The target, a Listeria helix-turn-helix conjugative transposon-like domain-containing protein: MREKLRNHTLLEYEIIEQATQGDIFAVRYVLEYFGSYISKLATRKLYDEFGVCQVVVDHDLKSRIESRLISKIFEFNLEY

The starting design, a 90-residue minibinder: SKRELIARGRRRVDERGGRYGPLFAEAHRRVLDAMEAVESADPEEEARLREELLDHQLAFAIFQAALTSARSSSPEARERAEASLERYLQ

This is the structural model for those sequences.
């Protein structure tokens, strides 16, 4: 409930539908809409030998998550 | 902690079940179950369980967005989104 869900770019259902049908611009729009969520999922804690923590985005993991999200978008409309 | 996040999520499932219905609540519950499985995983299973968690998280995110926007679109859009979620849960 206290989540920061300020949706200036609210994702419309028609855009989701177009993305499931392969519209390249709609797919990009959905990826951008989930961009901060994907970056959060791709974030790792790295500890040095002194125990100091750095929070960084693992870009290889981010790319894999983006690819997985695209696959899930197409699974949303599995009848085709 | 991760266990605190899981506990907060389980309380929210009850709230969201009333708002979005039982199908959405079940999808959310599957994410929470997958999170708990990763937290309790031995090292040999952790990588596999994290991949399963990712699948549930992404599906849930798409369904949440679809159900939220379909609520203000049309009854037909809502029916399509709910049918897709039901197929995912089978």
């Amino acid at each position: 409930m206290r989540e920061k869900l300020r949706n200036h770019t609210l994702l419309e259902y028609e855009i989701i539908e177009q993305a499931t049908q392969g519209d390249i611009f709609a797919v990009r729009y959905v990826l951008e809409y989930f961009g901060s969520y994907i970056s959060k999922l791709a974030t790792r804690k790295l500890y040095d030998e002194f125990g100091v923590c750095q929070v960084v985005v693992d870009h290889d993991l981010k790319s894999r998550i983006e690819s997985r999200l695209i696959s899930k978008i197409f699974e949303f409309n599995l009848e085709y | 902690s991760k266990r605190e996040l899981i506990a907060r999520g389980r309380r929210r499932v009850d709230e969201r079940g009333g708002r979005y219905g039982p199908l959405f609540a079940e999808a959310h519950r599957r994410v929470l179950d997958a999170m708990e499985a990763v937290e309790s995983a031995d090292p040999e299973e952790e990588a596999r369980l994290r991949e399963e968690l990712l699948d549930h998280q992404l599906a849930f995110a798409i369904f949440q967005a679809a159900l939220t926007s379909a609520r203000s679109s049309s009854p037909e859009a809502r029916e399509r989104a709910e049918a897709s979620l039901e197929r995912y849960l089978q």

The site is largely helical, with a hydrophobic surface formed by target F34, Y37, I65, L69 and F76. Target R68 and K72 offer positive charge at one end, while target Y13 and E17 lie at the other. Binder helix 3 runs along this surface, and helix 4 meets target Y13, E17 and F76.

Every structure and binding verdict here is a computed prediction, not a measurement. Each round makes one or more swaps in the template, the best binder so far.

Problem: Up, down or flat: how does A65→D affect predicted binding?

Solution: Down. In helix 3, A65 only grazes target L11, I16 and F34, and the aspartate variant has no reliable pose. Burying a charge among these nonpolar side chains is probably costly.

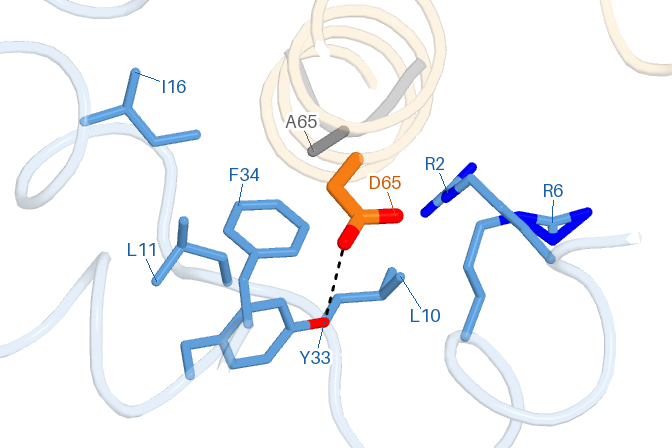
A65→D near target L11, I16 and F34, with the old side chain gray, the new one orange and target residues blue. Throughout, dashed lines are the polar contacts of just the one model drawn; the discussion ignores those that don't recur across predictions.

Problem: Assume R80→Y is introduced. Is binding predicted to drop?

Solution: Yes, it is. R80 in helix 4 forms a salt bridge with target E17, which neutral tyrosine cannot reproduce. That may be the cause, though the variant's placement is uncertain.

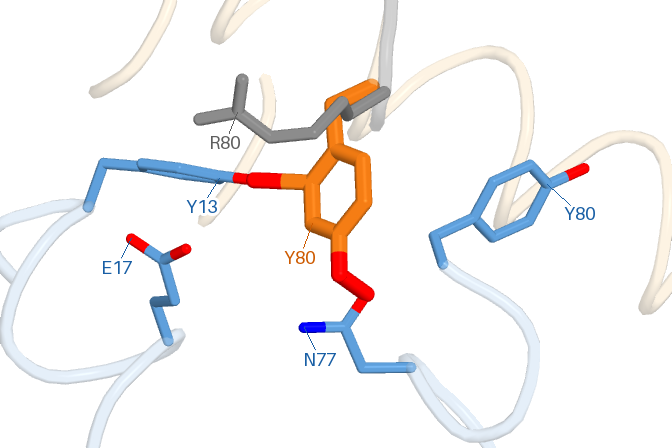
R80→Y near target Y13, E17 and N77.

Problem: Do Q57→V, A66→V, S69→P and R87→K together reduce affinity?

Solution: Yes, predicted affinity decreases sharply. In the template, Q57 and R87 hardly reach the target, A66 rests on target F76, and S69 hydrogen-bonds to the backbone of target Y13. Proline removes that hydroxyl and could distort helix 3, but with four swaps and no dependable pose, it is only a suspect.

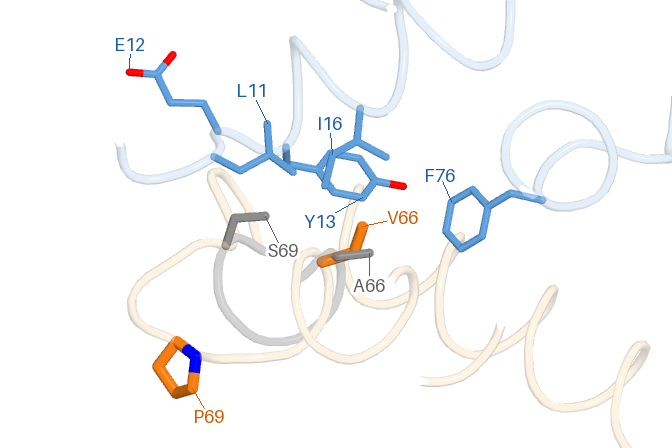
S69→P and A66→V, laid onto the template's pose, near target Y13, I16 and F76.

Problem: If we make L54→I, A66→Y and A81→G, do we lose affinity?

Solution: Yes, modelled affinity falls. Beforehand, L54 touches target I65, A66 touches target F76, and A81 brushes target Y13 and F76; the new contacts are unclear. Tyrosine might crowd the interface, or glycine loosen helix 4.

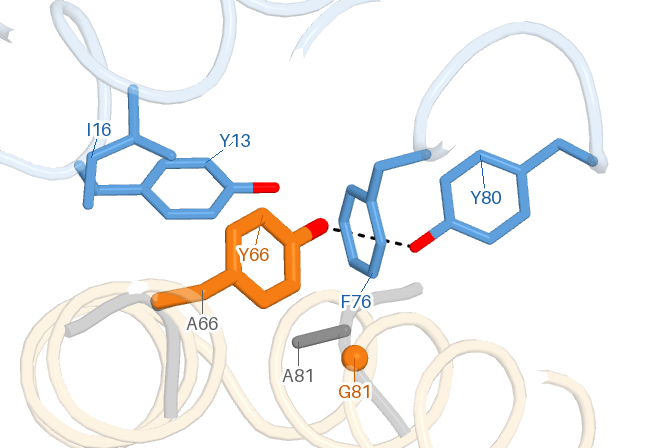
A66→Y and A81→G near target Y13, I16 and F76.

Problem: How does a variant with A65→I, A66→M, A77→K and A83→R compare with the template?

Solution: It is predicted to outperform it. Binder I65 packs against target L11, I16, Y33 and F34, a patch that alanine scarcely reaches. M66 keeps target F76 and adds I16. On helix 4, K77 keeps target Y13 and adds a salt bridge to target E14, while position 83 still has no steady partner. Fuller hydrophobic packing and the charge pair plausibly help, though their shares are unknown. All four swaps enter the template.

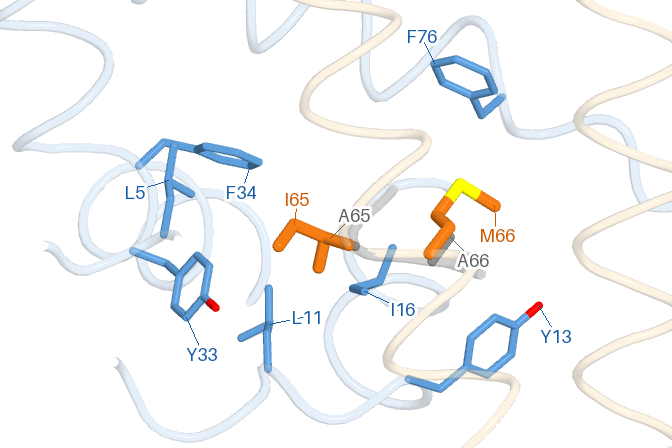
A65→I and A66→M near target L11, I16, Y33, F34 and F76.

Problem: Which way does predicted affinity move with F63→H, R80→W and L85→E?

Solution: Steeply downward. Binder F63 and L85 both lie against target F76, and R80 pairs with target E17. The variant finds no convincing fit, perhaps because it turns two nonpolar contacts polar while giving up a salt bridge.

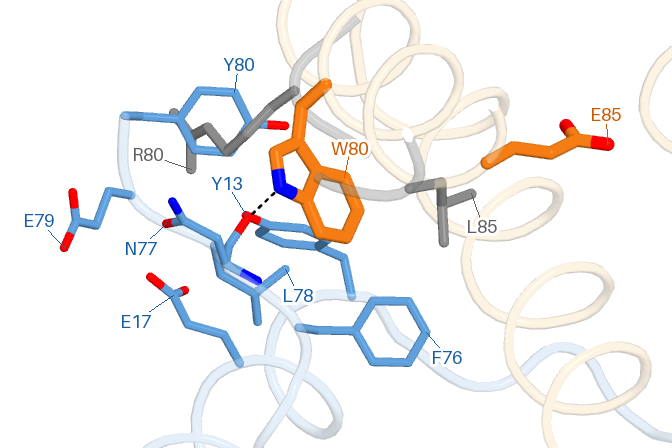
R80→W and L85→E near target Y13, E17 and F76.

Problem: Up, down or flat: what do L54→I, D55→L and S69→T do to predicted binding?

Solution: Up. Along helix 3, position 54 keeps target I65 and trades target R68 for L41. Position 55 gives up salt bridges with target R68 and K72 to pack against target I65 and R68. Position 69 moves its hydrogen bond from the backbone of target L11 to that of Y13, and its packing from target Y13 to E12. Binder R50 also gains hydrogen bonds to the target backbone at L41 and T43. Together, the new contacts seem to outweigh the lost charge pairs. All three swaps are carried forward.

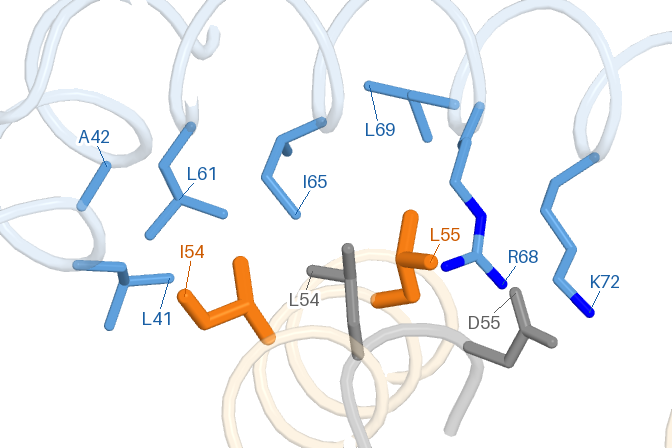
L54→I and D55→L near target L41, I65, R68 and K72.

Problem: Suppose we introduce A70→V. Is binding predicted to drop?

Solution: Yes, by a lot. Both side chains touch target Y13, but with valine, binder R50 and R87 lose their hydrogen bonds to the target backbone. Extra bulk at this spot on helix 3 may shift the whole binder.

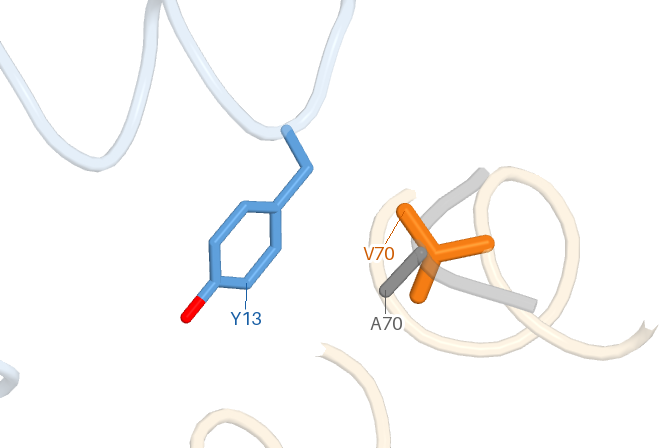
A70→V beside target Y13.

Problem: Does F63→W reduce affinity?

Solution: Yes, computed affinity decreases greatly. Tryptophan still meets target F76 from helix 3, but binder L58 leaves target L69 and binder I65 leaves target E12, while binder Y88 gains target K72. The larger ring probably disturbs the surrounding fit.

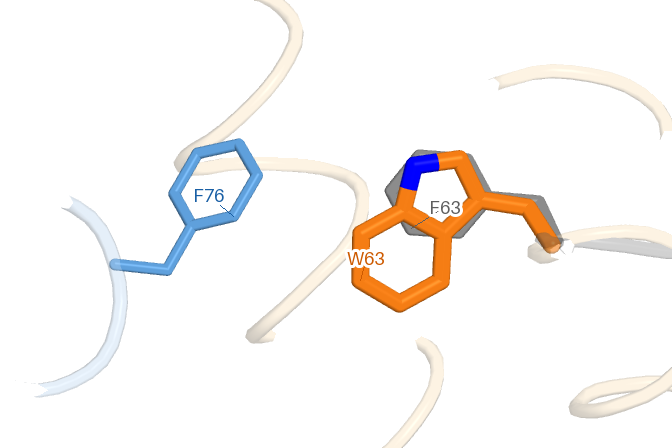
F63→W beside target F76.

Problem: If we make A81→V, do we lose affinity?

Solution: No, we are predicted to gain it. Alanine only skims target Y13, whereas valine packs against it, apparently filling a small gap beside helix 4. Binder R80 also gains contact with target L78, and binder R83 hydrogen-bonds to the backbone of target Y80. V81 joins the template.

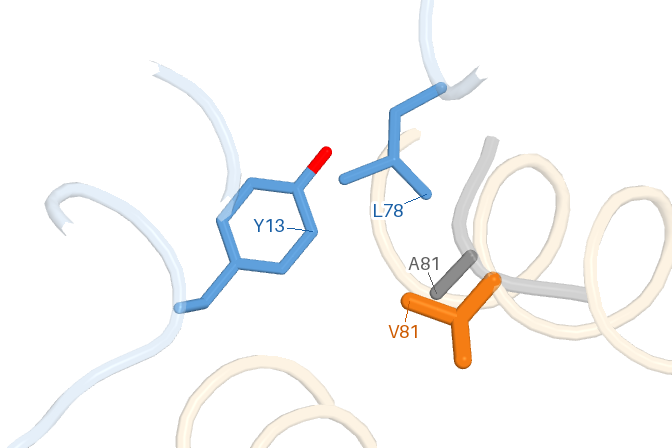
A81→V near target Y13 and L78.

Problem: How does R87→T compare with the template?

Solution: It matches it closely in predicted affinity. R87 in helix 4 hydrogen-bonds to the backbone of target N77, while threonine makes no lasting contact, so that bond appears to be worth little. The template keeps arginine.

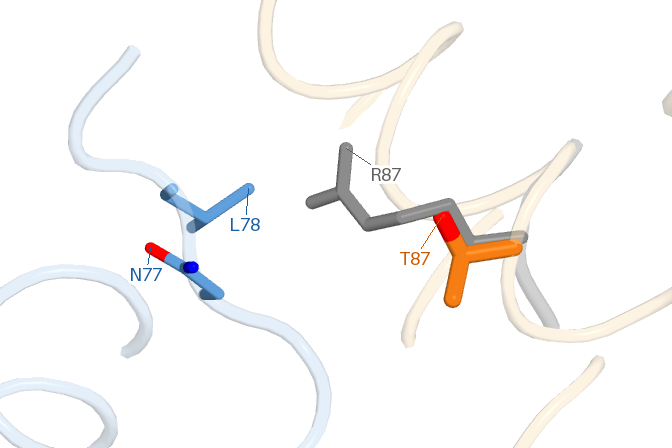
R87→T near target N77 and L78.

Problem: In which direction does E51→D move modelled affinity?

Solution: Far downward. E51 in helix 3 lies against target L61, R64 and I65 and forms salt bridges with target R64 and R68. Aspartate merely grazes that R68. Binder E52 also loses its salt bridge, and binder R50 its bonds to the target backbone. The charge is the same, so the likely trouble is a side chain one carbon too short.

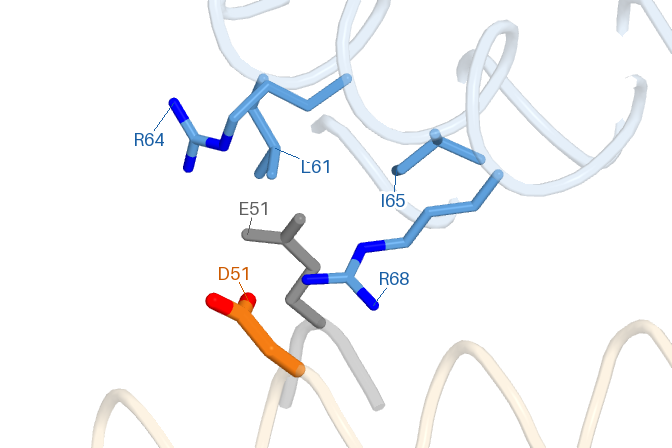
E51→D near target L61, R64, I65 and R68.

Problem: Up, down or flat: how do I54→M, Q57→N, A61→Q and F63→Q affect predicted binding?

Solution: Down, a long way. In the template, I54 meets target L41 and I65, Q57 meets target L41, A61 target F34, and F63 target F76. No trustworthy arrangement emerges for the variant. Polar glutamines may suit those target rings poorly, but this round isolates no single swap.

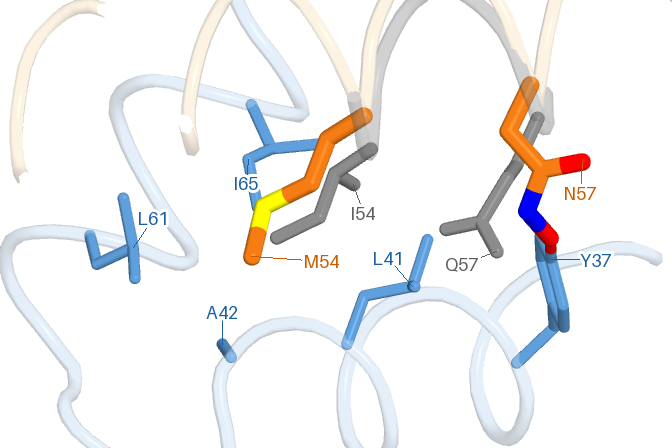
I54→M and Q57→N near target Y37, L41 and I65.

Problem: Assume F63→L is made. Is binding predicted to drop?

Solution: Yes, severely. Leucine loses the steady contact with target F76. Despite some gains nearby, binder R50 loses its bonds to the target backbone and binder E51 its bridge to target R68. Since tryptophan also fares badly, the position seems to need phenylalanine's particular size and shape.

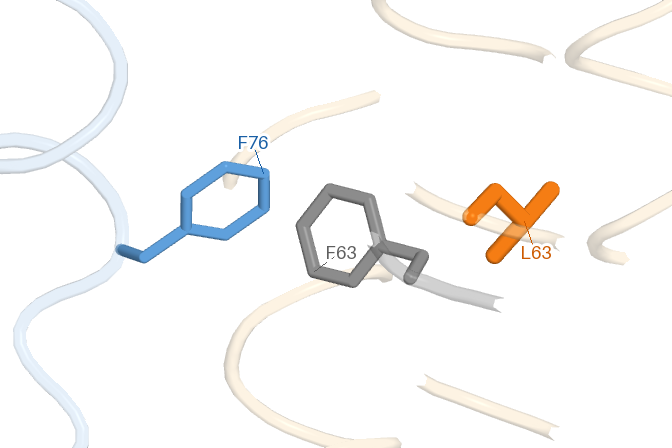
F63→L beside target F76.

Problem: Do I62→V, T69→L and R87→V reduce affinity?

Solution: Yes, expected affinity decreases greatly. I62 spans target I16, F34 and F76, while valine reaches only F34. Binder L69 touches target L11 and E12 but lacks threonine's hydrogen bond to target Y13, and V87 lets go of target N77. Since R87→T changes little, the two helix 3 swaps are the likelier causes.

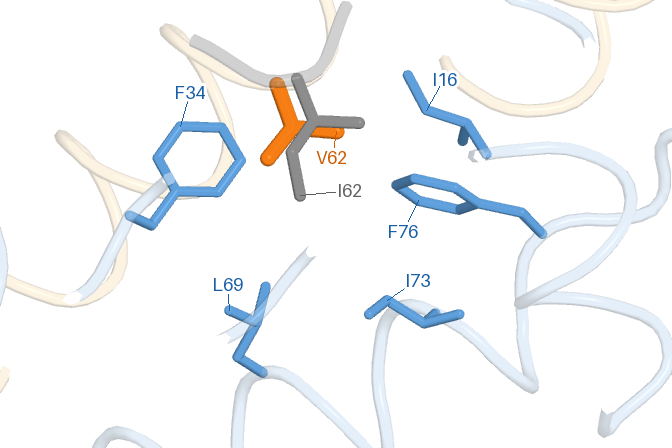
I62→V near target I16, F34 and F76.

Problem: If we make V81→F, do we lose affinity?

Solution: Yes, predicted affinity falls. The ring settles against target F76 instead of Y13, while binder I62 loses target F76 and binder R83 loses target Y80. Phenylalanine is probably too large for the space valine fills, and V81 stays.

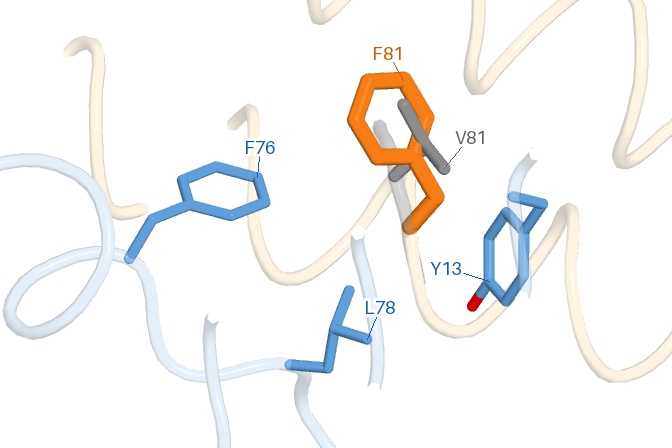
V81→F near target Y13, F76 and L78.

The best design overall carries L54→I, D55→L, A65→I, A66→M, S69→T, A77→K, A81→V and A83→R. It has a confidently modelled interface and is predicted to bind far better than the start.

Its sequence: SKRELIARGRRRVDERGGRYGPLFAEAHRRVLDAMEAVESADPEEEARLREELILHQLAFAIFQIMLTTARSSSPEKRERVERSLERYLQ

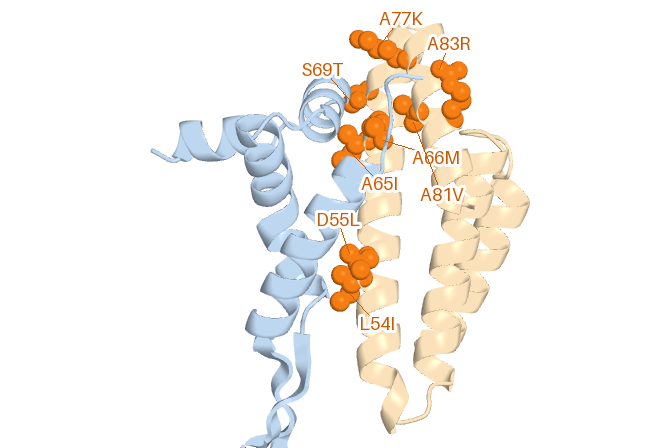
The final complex, with the target pale blue, the binder pale orange and side chains that differ from the start as orange spheres.

What does this target want from a binder? The predictions favor a hydrophobic face on helix 3, built from binder I54, L55, L58, I62, F63, I65 and M66. Single swaps support phenylalanine at 63 against target F76, and alanine at 70 and valine at 81 against target Y13. The choices at 54, 55, 65, 66, 69, 77 and 83 are supported only in combination.

Around that face, they favor polar groups that reach their partners: binder E51 for target R64 and R68, binder R80 for target E17, and probably binder K77 for target E14 and a hydroxyl at 69. Binder R50's hydrogen bonds also look worth preserving. They disfavor aspartate at 51 or 65, aromatic rings at 80, and nonpolar side chains of the wrong size, such as valine at 70, phenylalanine at 81, and leucine or tryptophan at 63.